User: The target is bacterial large ribosomal subunit protein uL22: MNFTATARYRRISTRRVRLVADLVRGRNVLDALKILKGTPKAGAIVLSEVIESARANAVEMDKQKNLRVNPDLFVVSELKIDGGPIIKRFRPMSMGRAGKIRRRTTHITAVLSDGQPKEKQRRRK

The starting binder is this nanobody: QVQLVESGGGLVQVGGSLRLSCVVSGSISIYSAMGWYRQAPGKRREMVADITSDGTTKYAGSVKGRFTISRDNAKKTSYLQMNNVKPEDTGVYYCRLVDKPVYWGQGTQVTVSS

Modelled complex:
Amino acid sequence: MNFTATARYRRISTRRVRLVADLVRGRNVLDALKILKGTPKAGAIVLSEVIESARANAVEMDKQKNLRVNPDLFVVSELKIDGGPIIKRFRPMSMGRAGKIRRRTTHITAVLSDGQPKEKQRRRK
Amino acid sequence: QVQLVESGGGLVQVGGSLRLSCVVSGSISIYSAMGWYRQAPGKRREMVADITSDGTTKYAGSVKGRFTISRDNAKKTSYLQMNNVKPEDTGVYYCRLVDKPVYWGQGTQVTVSS
């Protein structure tokens, strides 16, 4: 069983999010959130929000359908970090001048899984 | 490298007790979590009990008060004590280790007979 959440238009670079995402891919949700809470980076805040949202979706579905699952021990099976639109902004650079700033946006998708009993990819013999 | 070996399954009478064991070979992290899932014929695999590295437990409502999960970190072993078993408890019990990635045991059959 898989549960998904997406955060769109987050004002952080994909690179910064990807560095933090590598710390928690494959971990259970509870430990992933503990690791992110202890990580003093903006990417950790964003990832925590998306993972929590996916966990909440699982909790709600379990409540509705009595699935008998423990979302806290689902695994973060996927973290997709995609580039979004660039937001153009102007910032004063020095007195009497303005510099153009481009702020990247990022879309983040988290997939939580109960850990399927099948292979994740084909293996060569 | 990491392997999970279940033992303790078999035939048990209604109301009886059975203890399942799962031994992990290989290295596991301090963040690992262990658990037991079960699958009855024609049903999906469902959570029975989970235990975190710090000993926090959670149980499926259908087994709460009857089953107890524990772990011995020095032996890298989890235990599922099944008391007052019911026919509904019949199925294949899988040991689960969540330690990047997720590992599953091969399963052990538990059959509850009257």
């Amino acid at each position: 069983m898989n549960f998904t959440a997406t955060a769109r238009y987050r004002r952080i670079s994909t690179r910064r999010v990807r560095l933090v995402a590598d710390l928690v891919r494959g971990r259970n949700v509870l430990d992933a959130l503990k690791i992110l809470k202890g990580t003093p980076k903006a990417g950790a805040i964003v990832l925590s929000e998306v993972i929590e949202s996916a966990r909440a979706n699982a909790v709600e579905m379990d409540k509705q359908k009595n699935l008998r699952v423990n979302p806290d021990l689902f695994v973060v099976s996927e973290l997709k970090i995609d580039g979004g639109p660039i937001i153009k902004r102007f910032r004063p650079m020095s007195m009497g001048r303005a510099g153009k700033i481009r702020r990247r946006t990022t879309h983040i998708t988290a997939v939580l899984s109960d850990g399927q009993p099948k292979e994740k990819q084909r293996r060569r013999k | 490298q990491v392997q999970l070996v279940e033992s303790g399954g078999g035939l048990v009478q209604v109301g009886g007790s059975l203890r399942l064991s799962c031994v992990v070979s290989g290295s596991i992290s301090i963040y690992s979590a262990m658990g037991w899932y079960r699958q009855a014929p024609g049903k999906r695999r469902e959570m029975v009990a989970d235990i975190t590295s710090d000993g926090t437990t959670k149980y499926a409502g259908s087994v709460k008060g009857r089953f107890t999960i524990s772990r011995d970190n020095a032996k890298k072993t989890s235990y599922l004590q099944m008391n007052n078993v019911k026919p509904e408890d019949t199925g294949v019990y899988y040991c689960r280790l969540v330690d990047k990635p997720v590992y599953w045991g091969q399963g052990t059959q538990v059959t509850v007979s009257s």

How does it sit?

Reply: Numbering runs sequentially along each chain, not by an antibody scheme. CDR1 and CDR2 meet the target's helical D31, K34 and L73 and its loop residue N70. CDR3 lies against target R25, G26, N28, V75 and D114, while framework M47 and W104 hydrogen-bond to the backbone of target R68 and G115, respectively. All structures and binding outcomes here are computed, and none has been measured.

User: Binder T52, in CDR2, grazes target L30 and L73. How would T52→Y change the interaction?

Reply: It likely wouldn't change predicted binding. The tyrosine packs against both leucines and hydrogen-bonds to target N70, but these contacts bring no evident gain. The starting design remains the current lead.

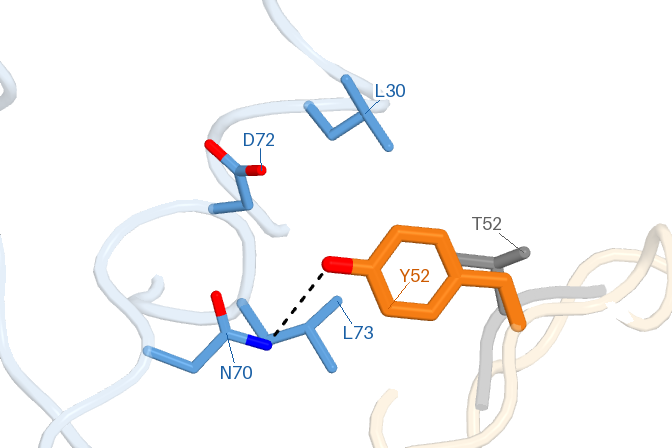
T52→Y near target L30, N70, D72 and L73, with the old side chain gray, the new one orange and target residues blue. Here and below, any dashes link polar atoms that lie close in one sampled model; the text follows the consensus of the predictions, so the two can differ.

User: Binder V98, in CDR3, rests on target N28. Explain briefly how V98→P changes binding.

Reply: It erodes predicted binding severely, leaving no reliable pose. Proline restricts the backbone and lacks an amide hydrogen, so it may distort the loop.

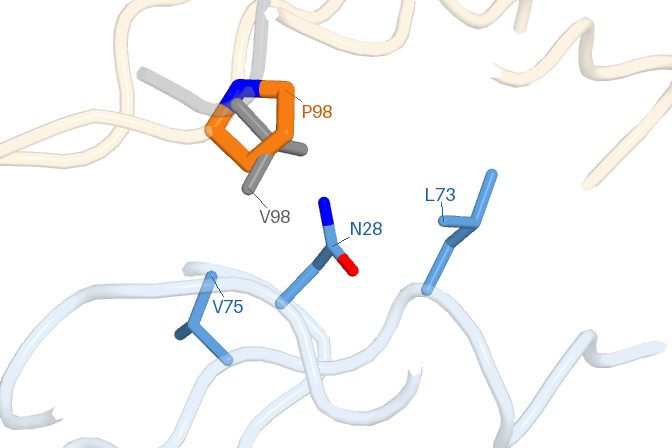
V98→P laid onto the earlier pose, near target N28, L73 and V75.

User: Binder R96, in CDR3, hydrogen-bonds to the backbone of target L73 and D114. Is the R96→M variant a stronger binder than the current lead?

Reply: No, it is predicted to be far weaker, with no dependable placement. Methionine's side chain cannot donate those bonds, which this pose may need.

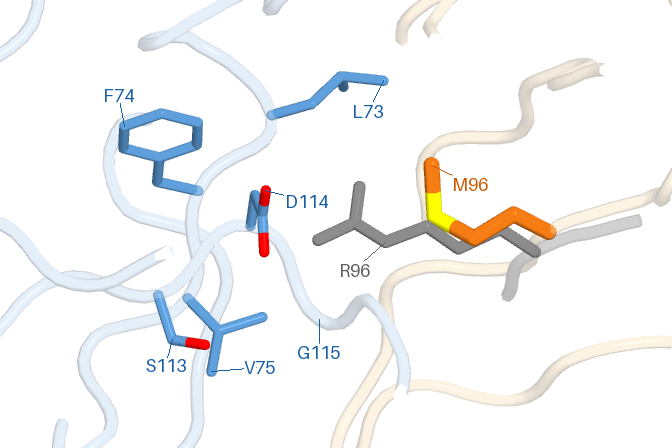
R96→M near target L73, V75 and D114.

User: Binder Y31, in CDR1, packs against target D31. How do Y31→M and R96→L together affect the thermodynamic favourability of binding?

Reply: It goes down in the prediction, and the pose becomes uncertain. Leucine also cannot replace arginine's hydrogen bonds, though either substitution could be responsible.

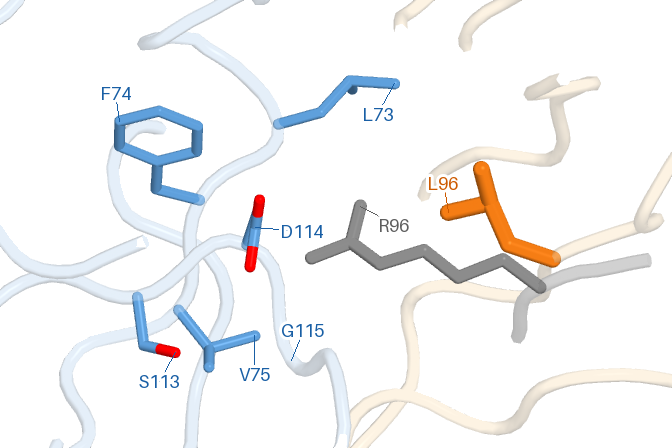
R96→L near target L73, V75 and D114.

User: Binder D50, in CDR2, hydrogen-bonds to target N70 and touches L73. Does D50→E with Y31→F make the binder stickier?

Reply: No, it is predicted to be much less sticky, and no trustworthy pose emerges. The longer glutamate may crowd the interface, but its effect cannot be separated from the loss of tyrosine's hydroxyl.

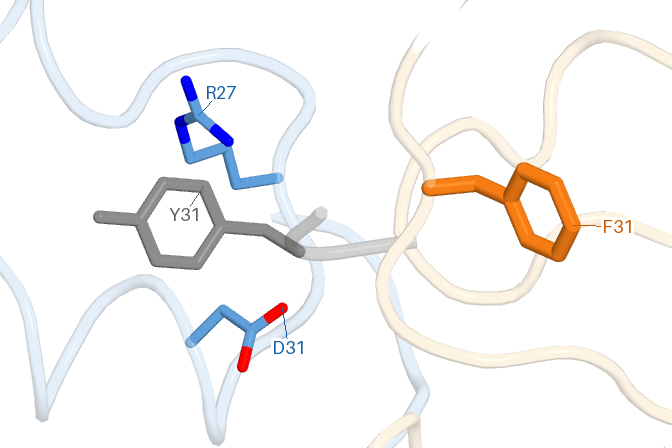
Y31→F laid onto the earlier pose, near target R27 and D31.

User: Binder K100, in CDR3, lies against target R25 and G26, hydrogen-bonding to R25's backbone. Following K100→S and D50→T, how does binding compare with the current lead?

Reply: It is predicted to be far worse, without a settled pose. Serine lacks lysine's reach and threonine branches close to the backbone, so either might spoil the fit.

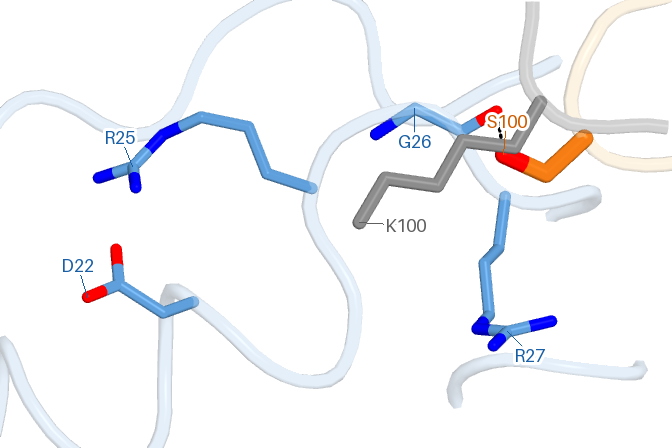
K100→S near target R25, G26 and R27.

User: How would Y31→N with R96→I, replacing the ring on target D31 and the arginine bonded to target backbone, change the interaction?

Reply: It would weaken it greatly in the prediction, which finds no convincing pose. This resembles the other aliphatic replacements of R96, although N31 may contribute.

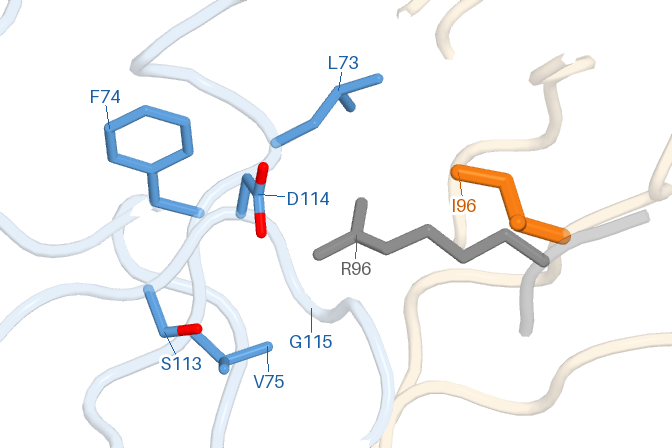
R96→I near target L73, V75 and D114.

User: Explain briefly how Y31→S with D50→T, at the contacts with target D31 and N70, changes binding.

Reply: It sharply erodes predicted binding, and the placement is unreliable. Both pairs containing T50 fare badly, which casts suspicion on threonine without isolating it.

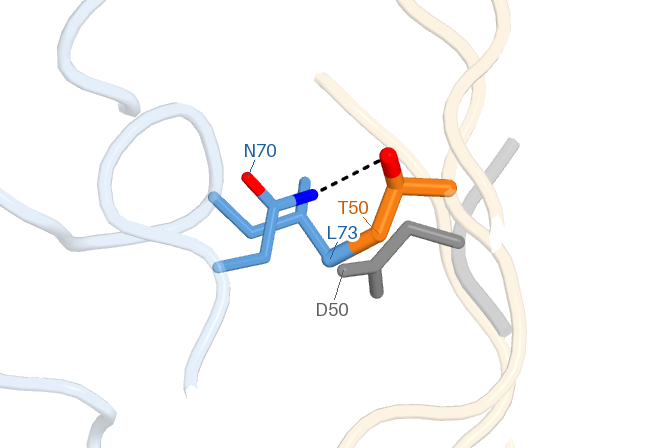
D50→T near target N70 and L73.

User: Is Y31→K alone, replacing the ring against target D31, a stronger binder than the current lead?

Reply: Yes, it is predicted to be stronger. The lysine forms a salt bridge with target D31, and a positive charge plausibly suits this exposed helical aspartate better than a ring does. This variant becomes the current lead.

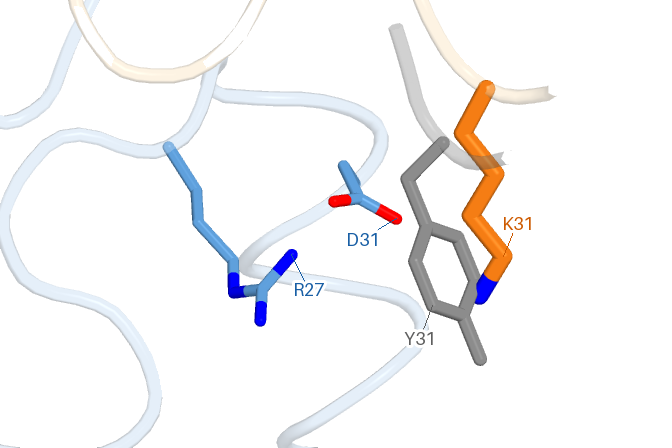
Y31→K near target R27 and D31.

User: Binder R96 still bonds to the backbone of target L73 and D114, and also packs against D114. How does R96→Y affect the favourability of binding?

Reply: Predicted favourability goes down steeply, with no credible pose. A rigid ring probably cannot reproduce arginine's two backbone bonds.

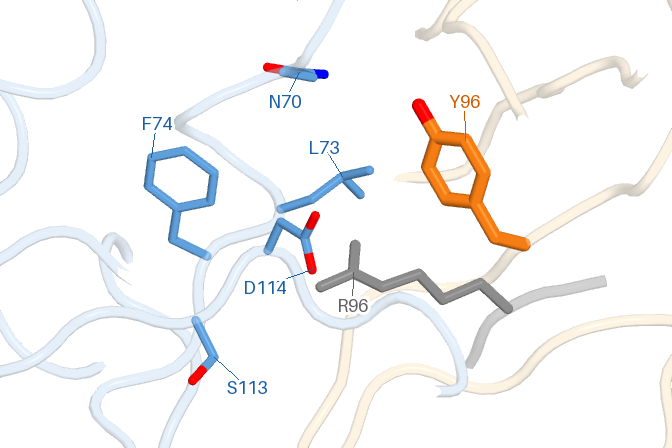
R96→Y near target N70, L73 and D114.

User: Does D50→G, removing the side chain that contacts target N70 and L73, make the binder stickier?

Reply: Yes, it is predicted to be much stickier. Glycine only brushes L73, and the pose shifts. Binder S29 gains a hydrogen bond to target R27, binder K31 packs on target I35, and binder A33 moves from target L73 to N28. Binder R38 also escapes a like-charge encounter with target R68. Removing a charged group beside a leucine may let the surfaces settle together better. This becomes the current lead.

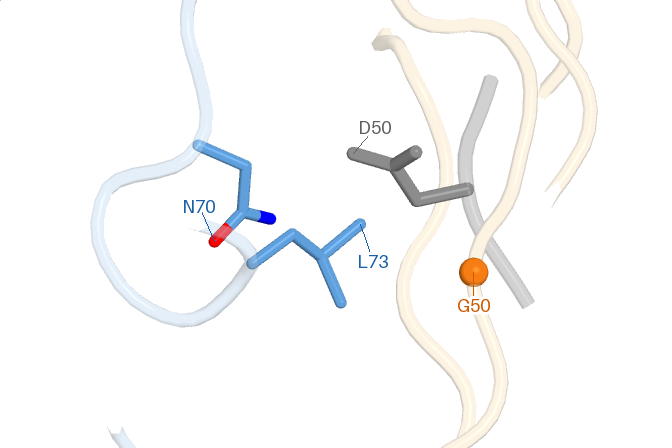
D50→G near target N70 and L73.

User: Binder T52 now packs on target L30. Following T52→F, how does binding compare?

Reply: It is predicted to be far worse than the current lead. The ring reaches target N28, L30, D72 and L73, but the binder's S29 and K31 lose their new contacts with target R27 and I35. In this setting, the bulk may displace CDR1.

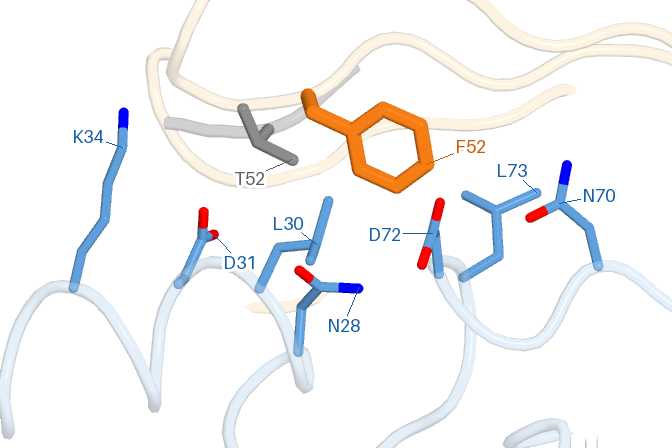
T52→F near target N28, L30, D72 and L73.

User: With G50 present, binder R96 keeps both backbone bonds. How would R96→Y change the interaction now?

Reply: It would greatly weaken predicted binding. Tyrosine scarcely reaches target L73, and binder D99 loses a salt bridge with target R27. Binder Y37 gains a bond to target D114's backbone, apparently too little compensation.

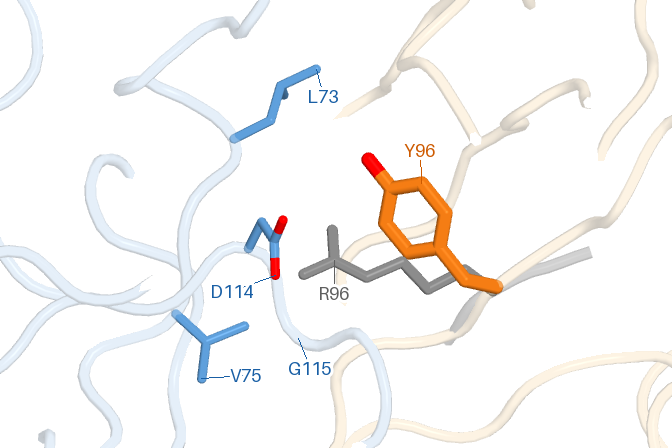
R96→Y near target L73, V75, D114 and G115.

User: Binder P101, in CDR3, makes no steady target contact. Explain briefly how P101→T together with R96→Y changes binding.

Reply: It boosts predicted binding, and this becomes the current lead. Y96 and T101 only skim target L73 and V75, respectively. The new bonds are in CDR1, where binder K31 makes a backbone hydrogen bond with target R27, and binder S32 bonds twice to target N28. Since R96→Y alone does badly, P101→T makes the difference alongside tyrosine, perhaps by freeing CDR3 to let the binder reseat. Its effect alone is unknown.

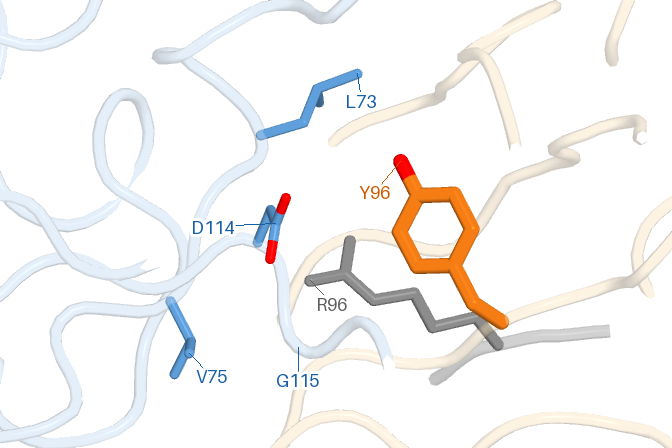
R96→Y near target L73, V75, D114 and G115.

User: Binder K31 now has that bond with target R27, and T52 rests on target L30. Is the variant with K31→R and T52→F a stronger binder?

Reply: No, it is predicted to be equivalent, so the current lead stays. R31 packs against target R27, bringing like charges together, and F52 spans target N28, L30, D72 and L73. Binder Y96 gains contacts while S32 and A33 lose their bonds to target N28, so the changes may cancel.

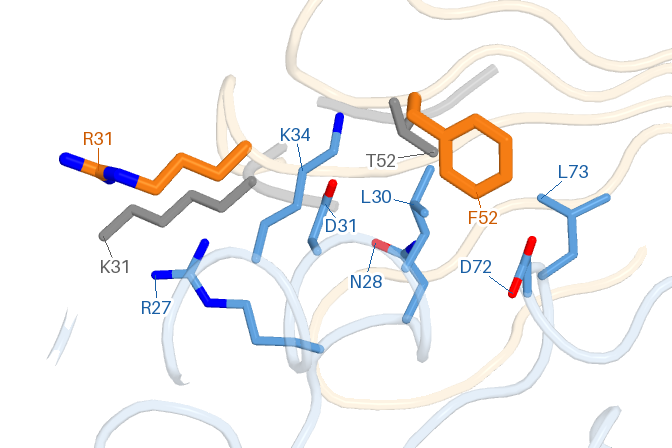
T52→F and K31→R near target R27, N28, L30, D72 and L73.

User: Binder S53, in CDR2, hydrogen-bonds to target D31 through both backbone and side chain. How does S53→T affect the favourability of binding?

Reply: It is essentially unaffected in the prediction, and the current lead stands. Threonine keeps both bonds, presumably because it retains a hydroxyl.

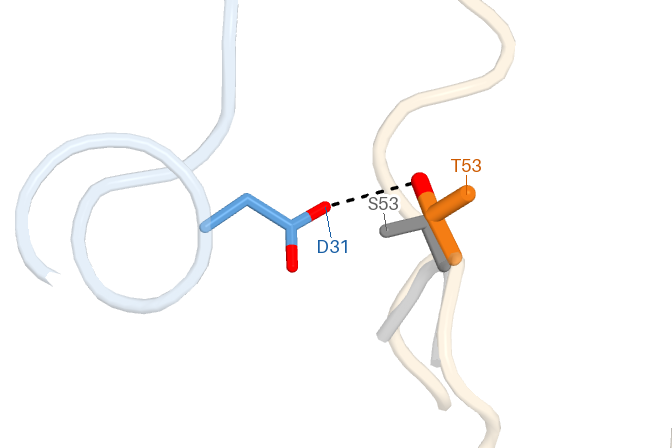
S53→T beside target D31.

User: Does T52→Y with S53→G, at the contacts with target L30 and D31, make the binder stickier?

Reply: No, it is predicted to be far less sticky, with no secure pose. Glycine removes the hydroxyl that bonds to D31, a plausible cause, but tyrosine is not tried alone on this lead.

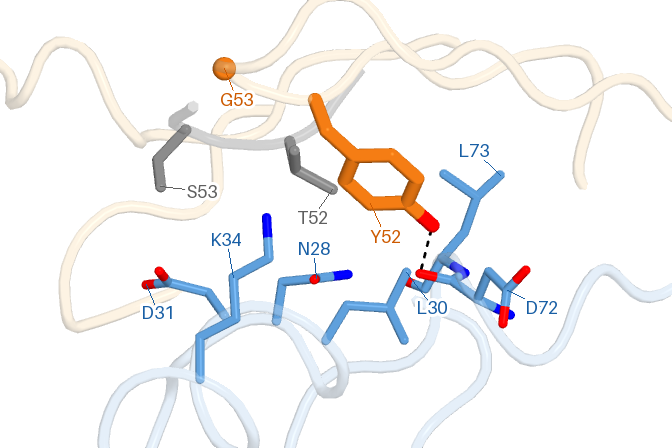
T52→Y and S53→G near target L30, D31, K34 and L73.

User: Following T52→F alone, again replacing the threonine on target L30, how does binding compare with the current lead?

Reply: It is predicted to be comparable, so the lead is unchanged. The ring covers target N28, L30, D72 and L73, and binder Y96 engages L73, but binder K31 and S32 lose their bonds. The contacts don't clearly explain why this lead tolerates a substitution that hurt the previous one.

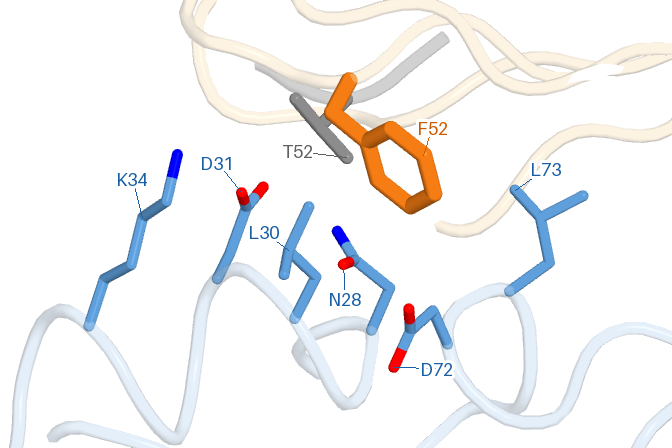
T52→F near target N28, L30, D72 and L73.

User: Binder G50 grazes target L73, and V98 packs against target R27, N28 and V75. How would G50→P with V98→A change the interaction?

Reply: It would weaken predicted binding greatly. Proline contacts target L30, alanine only brushes N28, L73 and V75, and CDR1 loses bonds to target N28. A stiffer CDR2, thinner CDR3 packing or both could be responsible.

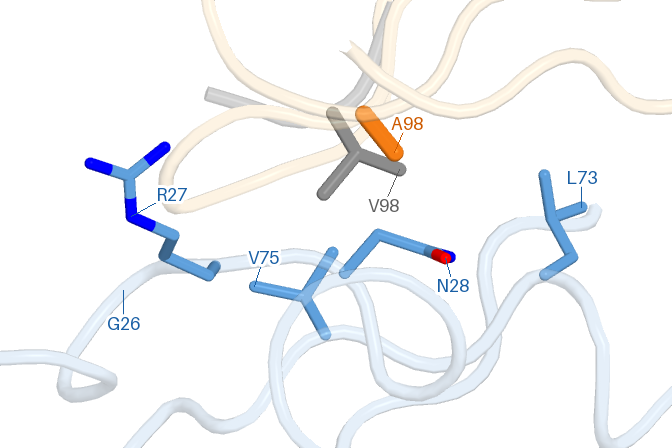
V98→A near target R27, N28, L73 and V75.

User: Which design comes out best, and what does this target want?

Reply: The best carries Y31→K, D50→G, R96→Y and P101→T: QVQLVESGGGLVQVGGSLRLSCVVSGSISIKSAMGWYRQAPGKRREMVAGITSDGTTKYAGSVKGRFTISRDNAKKTSYLQMNNVKPEDTGVYYCYLVDKTVYWGQGTQVTVSS

Its modelled interface is confident, and its predicted binding is far better than the starting design's.

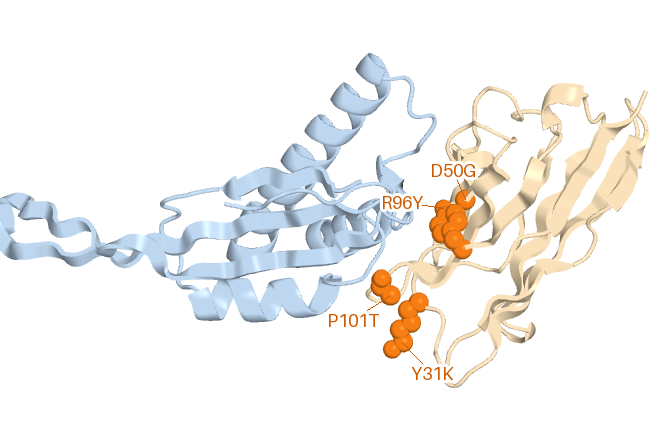
The final complex, with the target pale blue, the binder pale orange and side chains that differ from the start as orange spheres.

The predictions favor CDR1 hydrogen bonds to target R27 and N28, made by binder K31, S32 and A33. Lysine improves on tyrosine at 31, though its early salt bridge gives way to a backbone bond. In CDR2, they favor glycine at 50, a small hydroxyl side chain at 53 for target D31, and complementary charges, with binder D54 facing target K34 and binder K58 facing target D72. In CDR3, binder V98 and V102 supply compact hydrophobic packing around target V75. The framework contributes too: binder E46 and M47 hold target R68, and binder W104 holds target G115.

They disfavor proline at binder position 98, and rings at 52 add contacts without improving predicted binding. Binder R96 is best kept while P101 remains, since the only replacement that fares well is tyrosine paired with T101.